The starting design is a nanobody against a carboxymuconolactone decarboxylase-like domain-containing protein from Pseudomonadota. All structures and binding effects described here are predicted by computer rather than measured in a laboratory.

Target: MKKDESYERGRAMRFDMFGEPGVASLDHADDFSEPLQDLVTRLCFGDVWSRPGLDRKTRSMLTIAILVGQSRPDQLRNHINGALANGVTKEEIREILLHATLYVGLPAGTDSWRHAREALQAADAY

Starting design: DVQLVESGGGLVQPGGSLRLSCAASESTSLIFSVAWYRQGPGEQRELVAVILSDGRANYADSVKGRFTISRDNAKNMVYLLMSNLRPEDTAVYYCNRIAGKPWGQGTQVTVSS

Modelled complex:
Amino acid sequence: MKKDESYERGRAMRFDMFGEPGVASLDHADDFSEPLQDLVTRLCFGDVWSRPGLDRKTRSMLTIAILVGQSRPDQLRNHINGALANGVTKEEIREILLHATLYVGLPAGTDSWRHAREALQAADAY
Amino acid sequence: DVQLVESGGGLVQPGGSLRLSCAASESTSLIFSVAWYRQGPGEQRELVAVILSDGRANYADSVKGRFTISRDNAKNMVYLLMSNLRPEDTAVYYCNRIAGKPWGQGTQVTVSS
Repeated sequence: MKKDESYERGRAMRFDMFGEPGVASLDHADDFSEPLQDLVTRLCFGDVWSRPGLDRKTRSMLTIAILVGQSRPDQLRNHINGALANGVTKEEIREILLHATLYVGLPAGTDSWRHAREALQAADAY
Repeated sequence: DVQLVESGGGLVQPGGSLRLSCAASESTSLIFSVAWYRQGPGEQRELVAVILSDGRANYADSVKGRFTISRDNAKNMVYLLMSNLRPEDTAVYYCNRIAGKPWGQGTQVTVSS
């Protein structure tokens, strides 16, 4: 894995958004997991998330909506924490869930409200 | 995880001001987003303000326009300036990262005449 400028930006952003747990997989990557951690750290956070065209708050809002549509509860919980760290409010998360529910359908949408409540409660932000 | 230490609480009259401070307990750089929370008597802990590593801030509706969160990178400190305090702002105030554990001891703010 290249520890270039993209790596340093990406690791710093993962830490800023998710804390020590957010970089544990990166710092303890083995031969099997290294290509995934390279992709997530350098390309995802170092290159795309760091682009100035959308700020981190906006990127978190988009990511939440996508994860609602994909029905990915573990990733949704992680990104609700990241969104709070990027300045998204509880009220804005409610608006995102409401909007996304109209477009993803009631089963996936409704499930996402429970997962978001659990994440917000765990962050002492409900 | 980095443990953070709160200070600056006290007794103040309604309409008064206080500045709370948040520091890393082991001289670790505060390079992540920091949040202030509060917990009133018999209440759940609530998120009050978040400051991002780049200095942008966000606030709960209940404190907008009255509270200002800031950071001083040179001193590795985060502050919460509370103005126009009301009795309902009485609480123990905590700083932490989002979903961080453990919590510090907090700092008591009491607003009473």

Numbering is sequential along each chain. The nanobody sits on a largely helical surface, with its first binding loop, CDR1, against target Phe15, Asp16 and Ala85. CDR2 reaches target Asp16, Asp55, Asn86 and Gly87, while CDR3 touches Gly19, Asn81, Leu84, Ala85 and Ala123. Framework residues Tyr37 and Leu47 meet the target's C-terminal end. Each trial mutates the current lead, initially this design, and is compared with it.

## Trial 1: Position 98

Problem: What does I98W do in CDR3?

Solution: Computed binding goes down sharply. Ile98 packs against target Asn81, Leu84 and Ala85, whereas the tryptophan variant has no reliable pose. The large indole probably does not fit there.

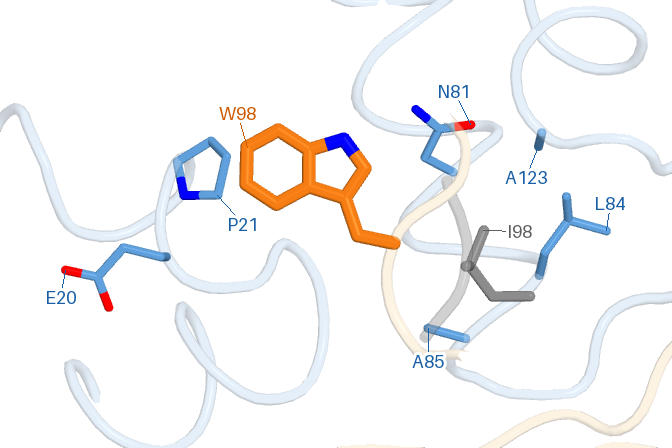
I98W overlaid on the lead's pose near target Asn81, Leu84 and Ala85, with the old side chain gray, the new one orange and target residues blue. The close-ups each come from a single predicted structure, whose polar contacts are dashed; a bond that most other predictions lack is treated as absent in the text.

## Trial 2: Position 98

Problem: How does a smaller aromatic, I98F, fare?

Solution: It also underperforms badly in silico, and cannot be placed with confidence. Phenylalanine is hydrophobic, but its flat ring seems a poor substitute for branched isoleucine against the target helix.

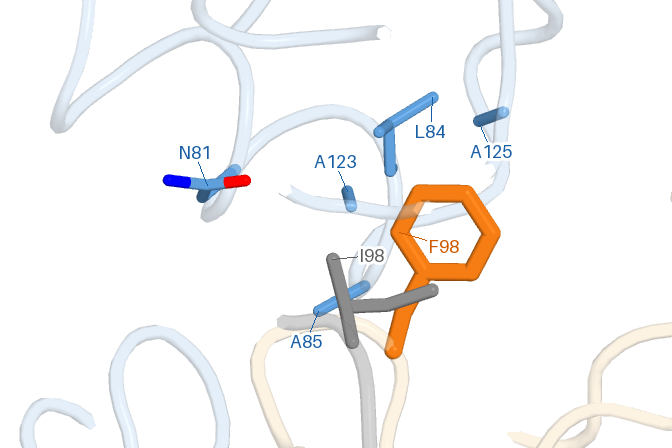
I98F near target Asn81, Leu84 and Ala85.

## Trial 3: Positions 56 and 101

Problem: What follows from R56H in CDR2 with K101T in CDR3?

Solution: The variant is less likely to bind, by the model. In the lead, binder Arg56 forms a salt bridge with target Asp55, and Lys101 grazes target Ala122 and Asp124. Two positive charges go at once and no dependable pose emerges, so the cause is unresolved.

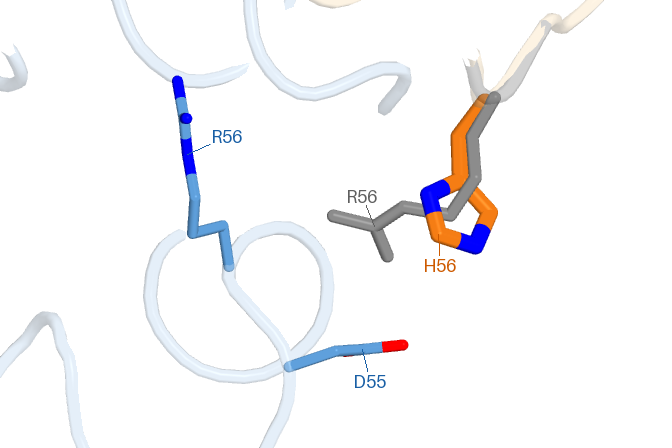
R56H overlaid on the lead's pose near target Asp55 and Arg56.

## Trial 4: Positions 58 and 98

Problem: What happens when N58R in CDR2 accompanies I98L?

Solution: Computed binding drops steeply, leaving the pose uncertain. Asn58 hydrogen-bonds to the backbone of target Gly87, which a long arginine may not manage. Leucine also branches differently from Ile98, so either mutation could be responsible.

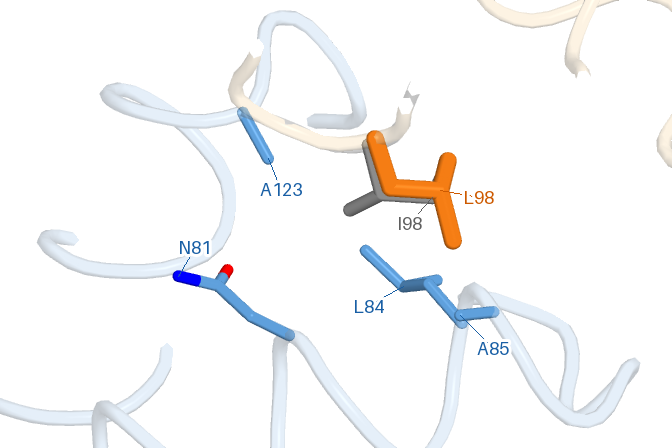
I98L overlaid on the lead's pose near target Asn81, Leu84 and Ala85.

## Trial 5: Position 33

Problem: How does S33E in CDR1 affect the design?

Solution: The model finds it much less likely to bind. Ser33 hydrogen-bonds to target Asp16 and the Ala85 backbone, while the glutamate variant has no clear placement. A longer, negative side chain probably crowds this spot and repels Asp16.

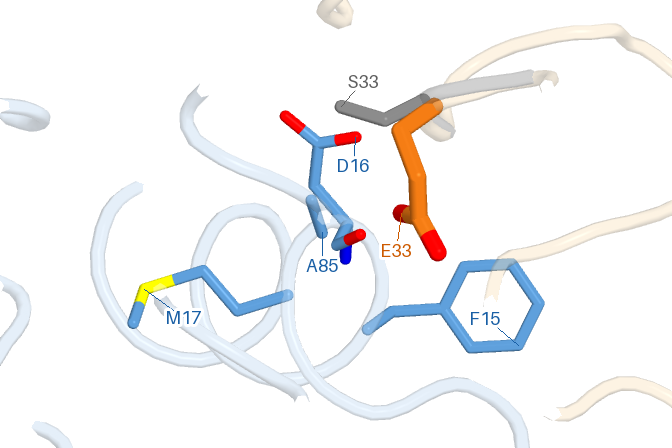
S33E overlaid on the lead's pose near target Asp16 and Ala85.

## Trial 6: Positions 33 and 56

Problem: What comes of S33A together with R56T?

Solution: The pair outperforms in silico and becomes the current lead. Ala33 lacks serine's hydroxyl bonds, but keeps a backbone hydrogen bond to target Asp16 and packs against it. Thr56 makes no lasting contact, so the salt bridge to target Asp55 appears dispensable.

Nearby, Val50 gains packing on target Ala85, and Leu52 shifts from target Asn86 to Asp16, to which Ser53 adds a backbone hydrogen bond. Phe32 loses its Asp16 contact, and Asn58 its Gly87 bond. This trial cannot separate the two mutations' contributions.

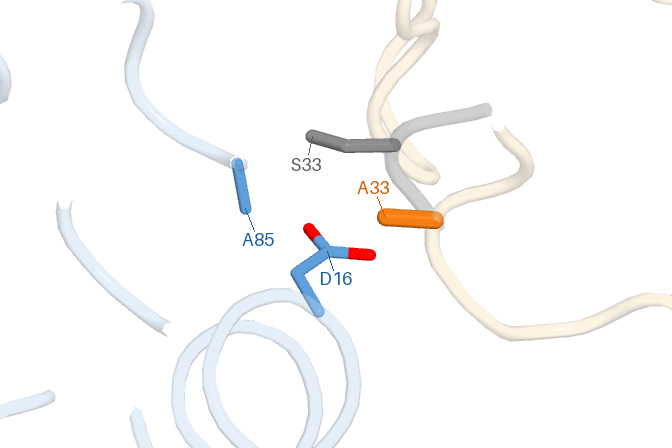
S33A near target Asp16 and Ala85.

## Trial 7: Position 101

Problem: What is the effect of K101R?

Solution: Computed binding goes up, and the mutation is carried forward. In the preceding lead, Lys101 forms a salt bridge with target Asp124. Arginine keeps it and adds a hydrogen bond to the target Ala122 backbone, probably because its broad guanidinium group can serve both partners.

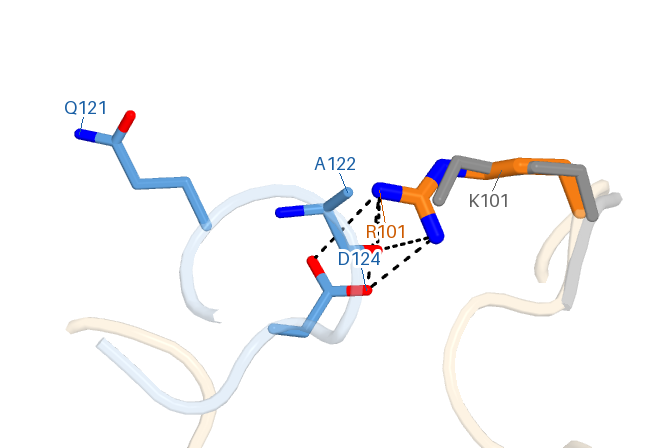
K101R near target Ala122 and Asp124.

## Trial 8: Position 33

Problem: What does restoring serine, A33S, do?

Solution: It underperforms in silico, so alanine stays. Serine adds hydrogen bonds to target Asp16 and Ala85, and binder Asp1 gains one to target Glu20. However, Leu47 loses packing on target Leu84, and Leu52 on Ala85. The extra bonds may not repay that loss and the cost of burying a hydroxyl.

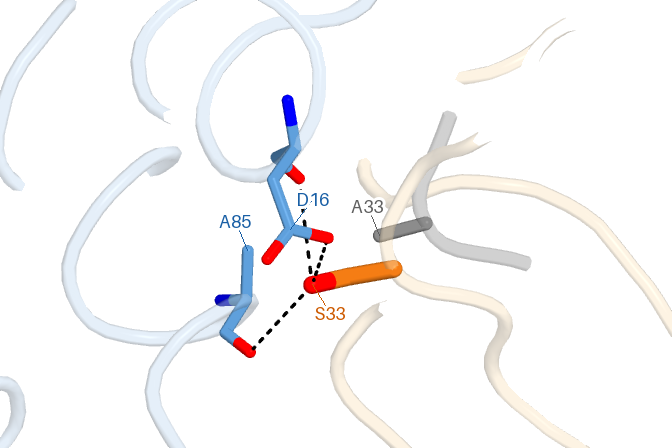
A33S near target Asp16 and Ala85.

## Trial 9: Position 53

Problem: How does S53N in CDR2 compare?

Solution: Computed binding falls a long way. Ser53 hydrogen-bonds to target Asp16 through both backbone and side chain, whereas the asparagine variant finds no trustworthy pose. Its longer amide probably cannot reproduce that close geometry.

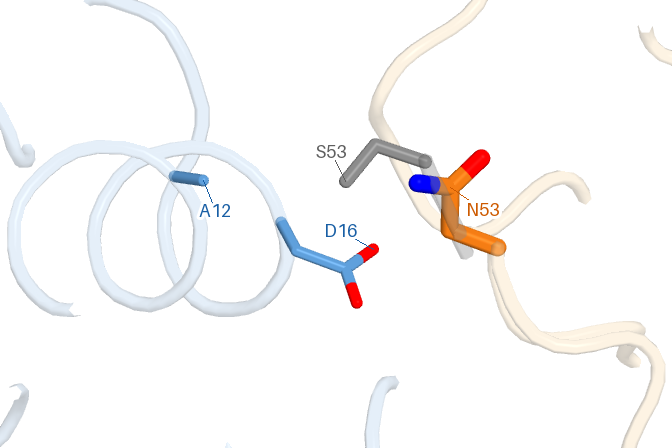
S53N near target Ala12 and Asp16.

## Trial 10: Positions 54 and 97

Problem: What results from D54R in CDR2 with R97L in CDR3?

Solution: Binding becomes far less likely, by the model, and the pose is unresolved. In the lead, Asp54 forms a salt bridge with target Arg56, and Arg97 rests on target Pro21. Charge reversal at 54 could repel, though R97L may also contribute.

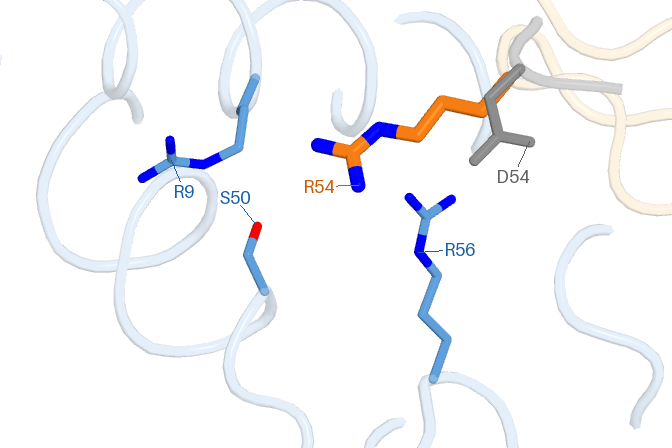
D54R overlaid on the lead's pose near target Arg9, Ser50 and Arg56.

## Trial 11: Position 97

Problem: What does R97H do alone?

Solution: The variant underperforms heavily in silico. Arg97 packs on target Pro21, but histidine only brushes target Phe15. The position seems to need arginine's reach, although one lost contact hardly explains so large a drop.

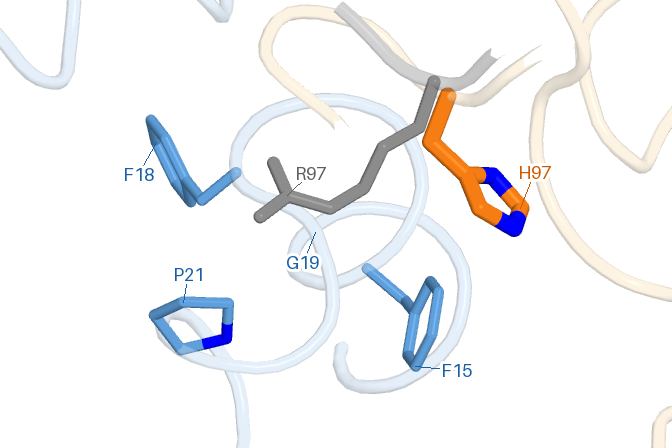
R97H near target Phe15 and Pro21.

## Trial 12: Positions 54 and 58

Problem: How do D54A and N58F fare together?

Solution: Computed binding goes far down, with no credible pose. Alanine cannot keep the salt bridge to target Arg56. Asn58 now touches target Gly87 and hydrogen-bonds to the Ala85 backbone, a bond phenylalanine's ring cannot make. Either loss could matter.

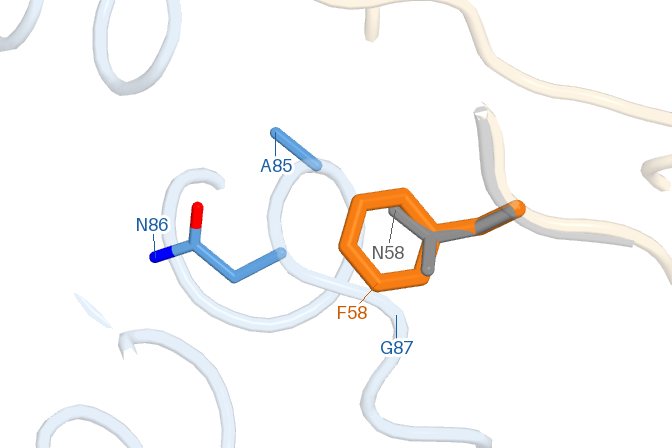
N58F overlaid on the lead's pose near target Ala85, Asn86 and Gly87.

## Trial 13: Positions 52 and 98

Problem: What happens with L52Y in CDR2 plus I98L?

Solution: By the model, this pair is much less likely to bind. Leu52 packs on target Asp16 and Ala85, where a tyrosine ring may be too bulky. With no firm pose, and Ile98's helix packing also at stake, neither mutation can be singled out.

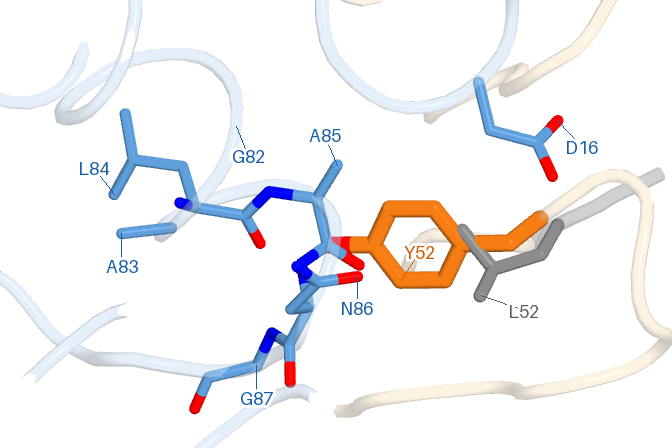
L52Y overlaid on the lead's pose near target Asp16, Ala85 and Asn86.

## Trial 14: Position 52

Problem: What is the effect of L52R?

Solution: Computed binding declines sharply. Leucine's packing on target Asp16 and Ala85 gives way to an uncertain pose. Arginine may be too long, or its charge unwelcome near target Arg56.

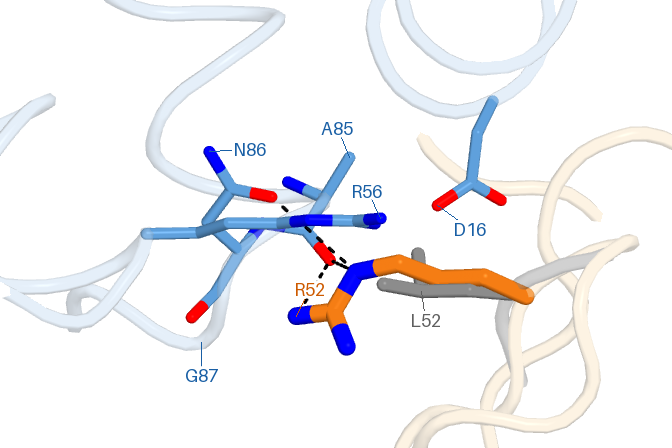
L52R near target Asp16, Arg56 and Ala85.

## Trial 15: Positions 31 and 53

Problem: How does I31Y in CDR1 combine with S53D?

Solution: The combination strongly underperforms in silico and cannot be reliably placed. Ile31 packs on target Phe15, and Ser53 bonds to target Asp16. Facing one aspartate with another plausibly causes repulsion, but this trial does not isolate that effect.

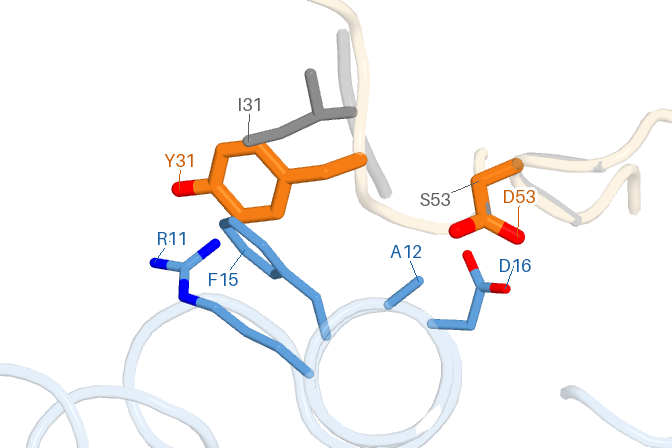
S53D and I31Y overlaid on the lead's pose near target Phe15 and Asp16.

## Trial 16: Position 54

Problem: What does D54W do?

Solution: The model rates binding far less likely, and offers no convincing pose. Tryptophan cannot form Asp54's salt bridge with target Arg56. All three replacements tried here remove the acid, suggesting that it matters, though bulk may also count.

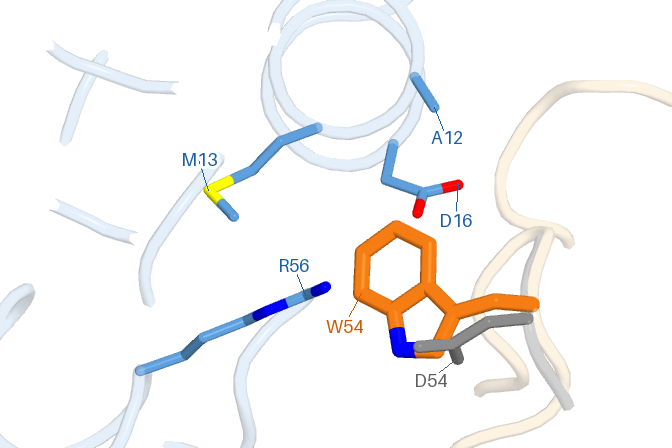
D54W near target Met13, Asp16 and Arg56.

## Trial 17: Positions 31 and 52

Problem: What comes of I31Y with L52Q?

Solution: Computed binding goes up, making this the current lead. Tyr31 keeps the packing on target Phe15. Gln52 trades leucine's contacts for packing on target Arg56 and hydrogen bonds to it and the Asn86 backbone. A neutral amide seems well suited to these polar partners.

Phe32 regains target Asp16. Ala33 adds a backbone-to-backbone bond with Asp16 and shifts its packing to Ala85, while Leu47 loses target Leu84. Neither mutation earns sole credit, but Tyr31's acceptance here points to S53D as the likelier problem in trial 15.

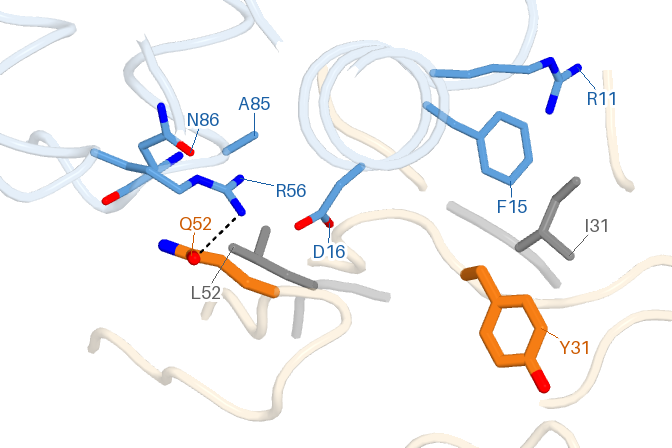
L52Q and I31Y near target Phe15, Arg56 and Asn86.

## Trial 18: Positions 53 and 98

Problem: How does S53D fare with I98Y?

Solution: It underperforms by a wide margin in silico, without a settled pose. Ser53's bonds to target Asp16 and Ile98's packing on the target helix are both at risk. Charge repulsion and aromatic bulk each fit earlier results.

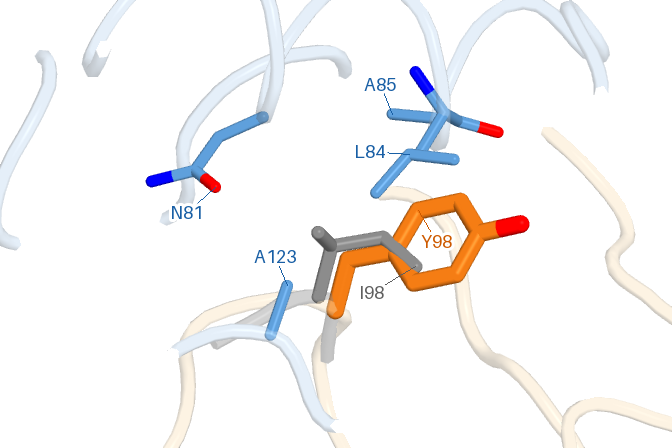
I98Y overlaid on the lead's pose near target Asn81, Leu84 and Ala85.

## The resulting design

The best design overall comes from trial 17 and carries I31Y, S33A, L52Q, R56T and K101R. It far outperforms the start in silico, and its interface is predicted with confidence.

Final design: DVQLVESGGGLVQPGGSLRLSCAASESTSLYFAVAWYRQGPGEQRELVAVIQSDGTANYADSVKGRFTISRDNAKNMVYLLMSNLRPEDTAVYYCNRIAGRPWGQGTQVTVSS

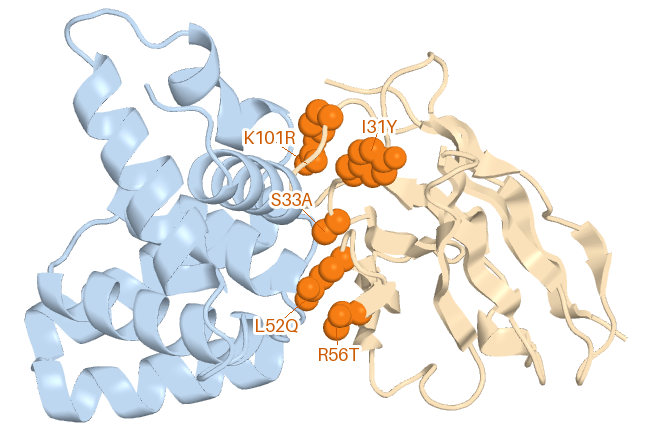
The final complex, with the target pale blue, the binder pale orange and side chains that differ from the start as orange spheres.

## What this target wants

The predictions favor small, uncharged residues around target Asp16: alanine at binder position 33 and serine at 53. Beside them, Tyr31 and Phe32 cover target Phe15. Near target Arg56, the model prefers an acid at 54 and accommodates a neutral amide at 52, while binder position 56 needs no salt bridge.

In CDR3, the predictions favor isoleucine at 98 against target Asn81, Leu84 and Ala85, a long arginine at 97 against Pro21, and arginine at 101 to engage Ala122 and Asp124. Framework Tyr37 and Trp103 also pack on target Asp124, though neither is varied.

The predictions argue against aromatics at 98, acids facing target Asp16, a larger residue at 53, arginine at 52, histidine at 97 and loss of the acid at 54. Leucine at 98 and replacements for Asn58 fare poorly too, but are tested only in pairs, so that evidence is weaker.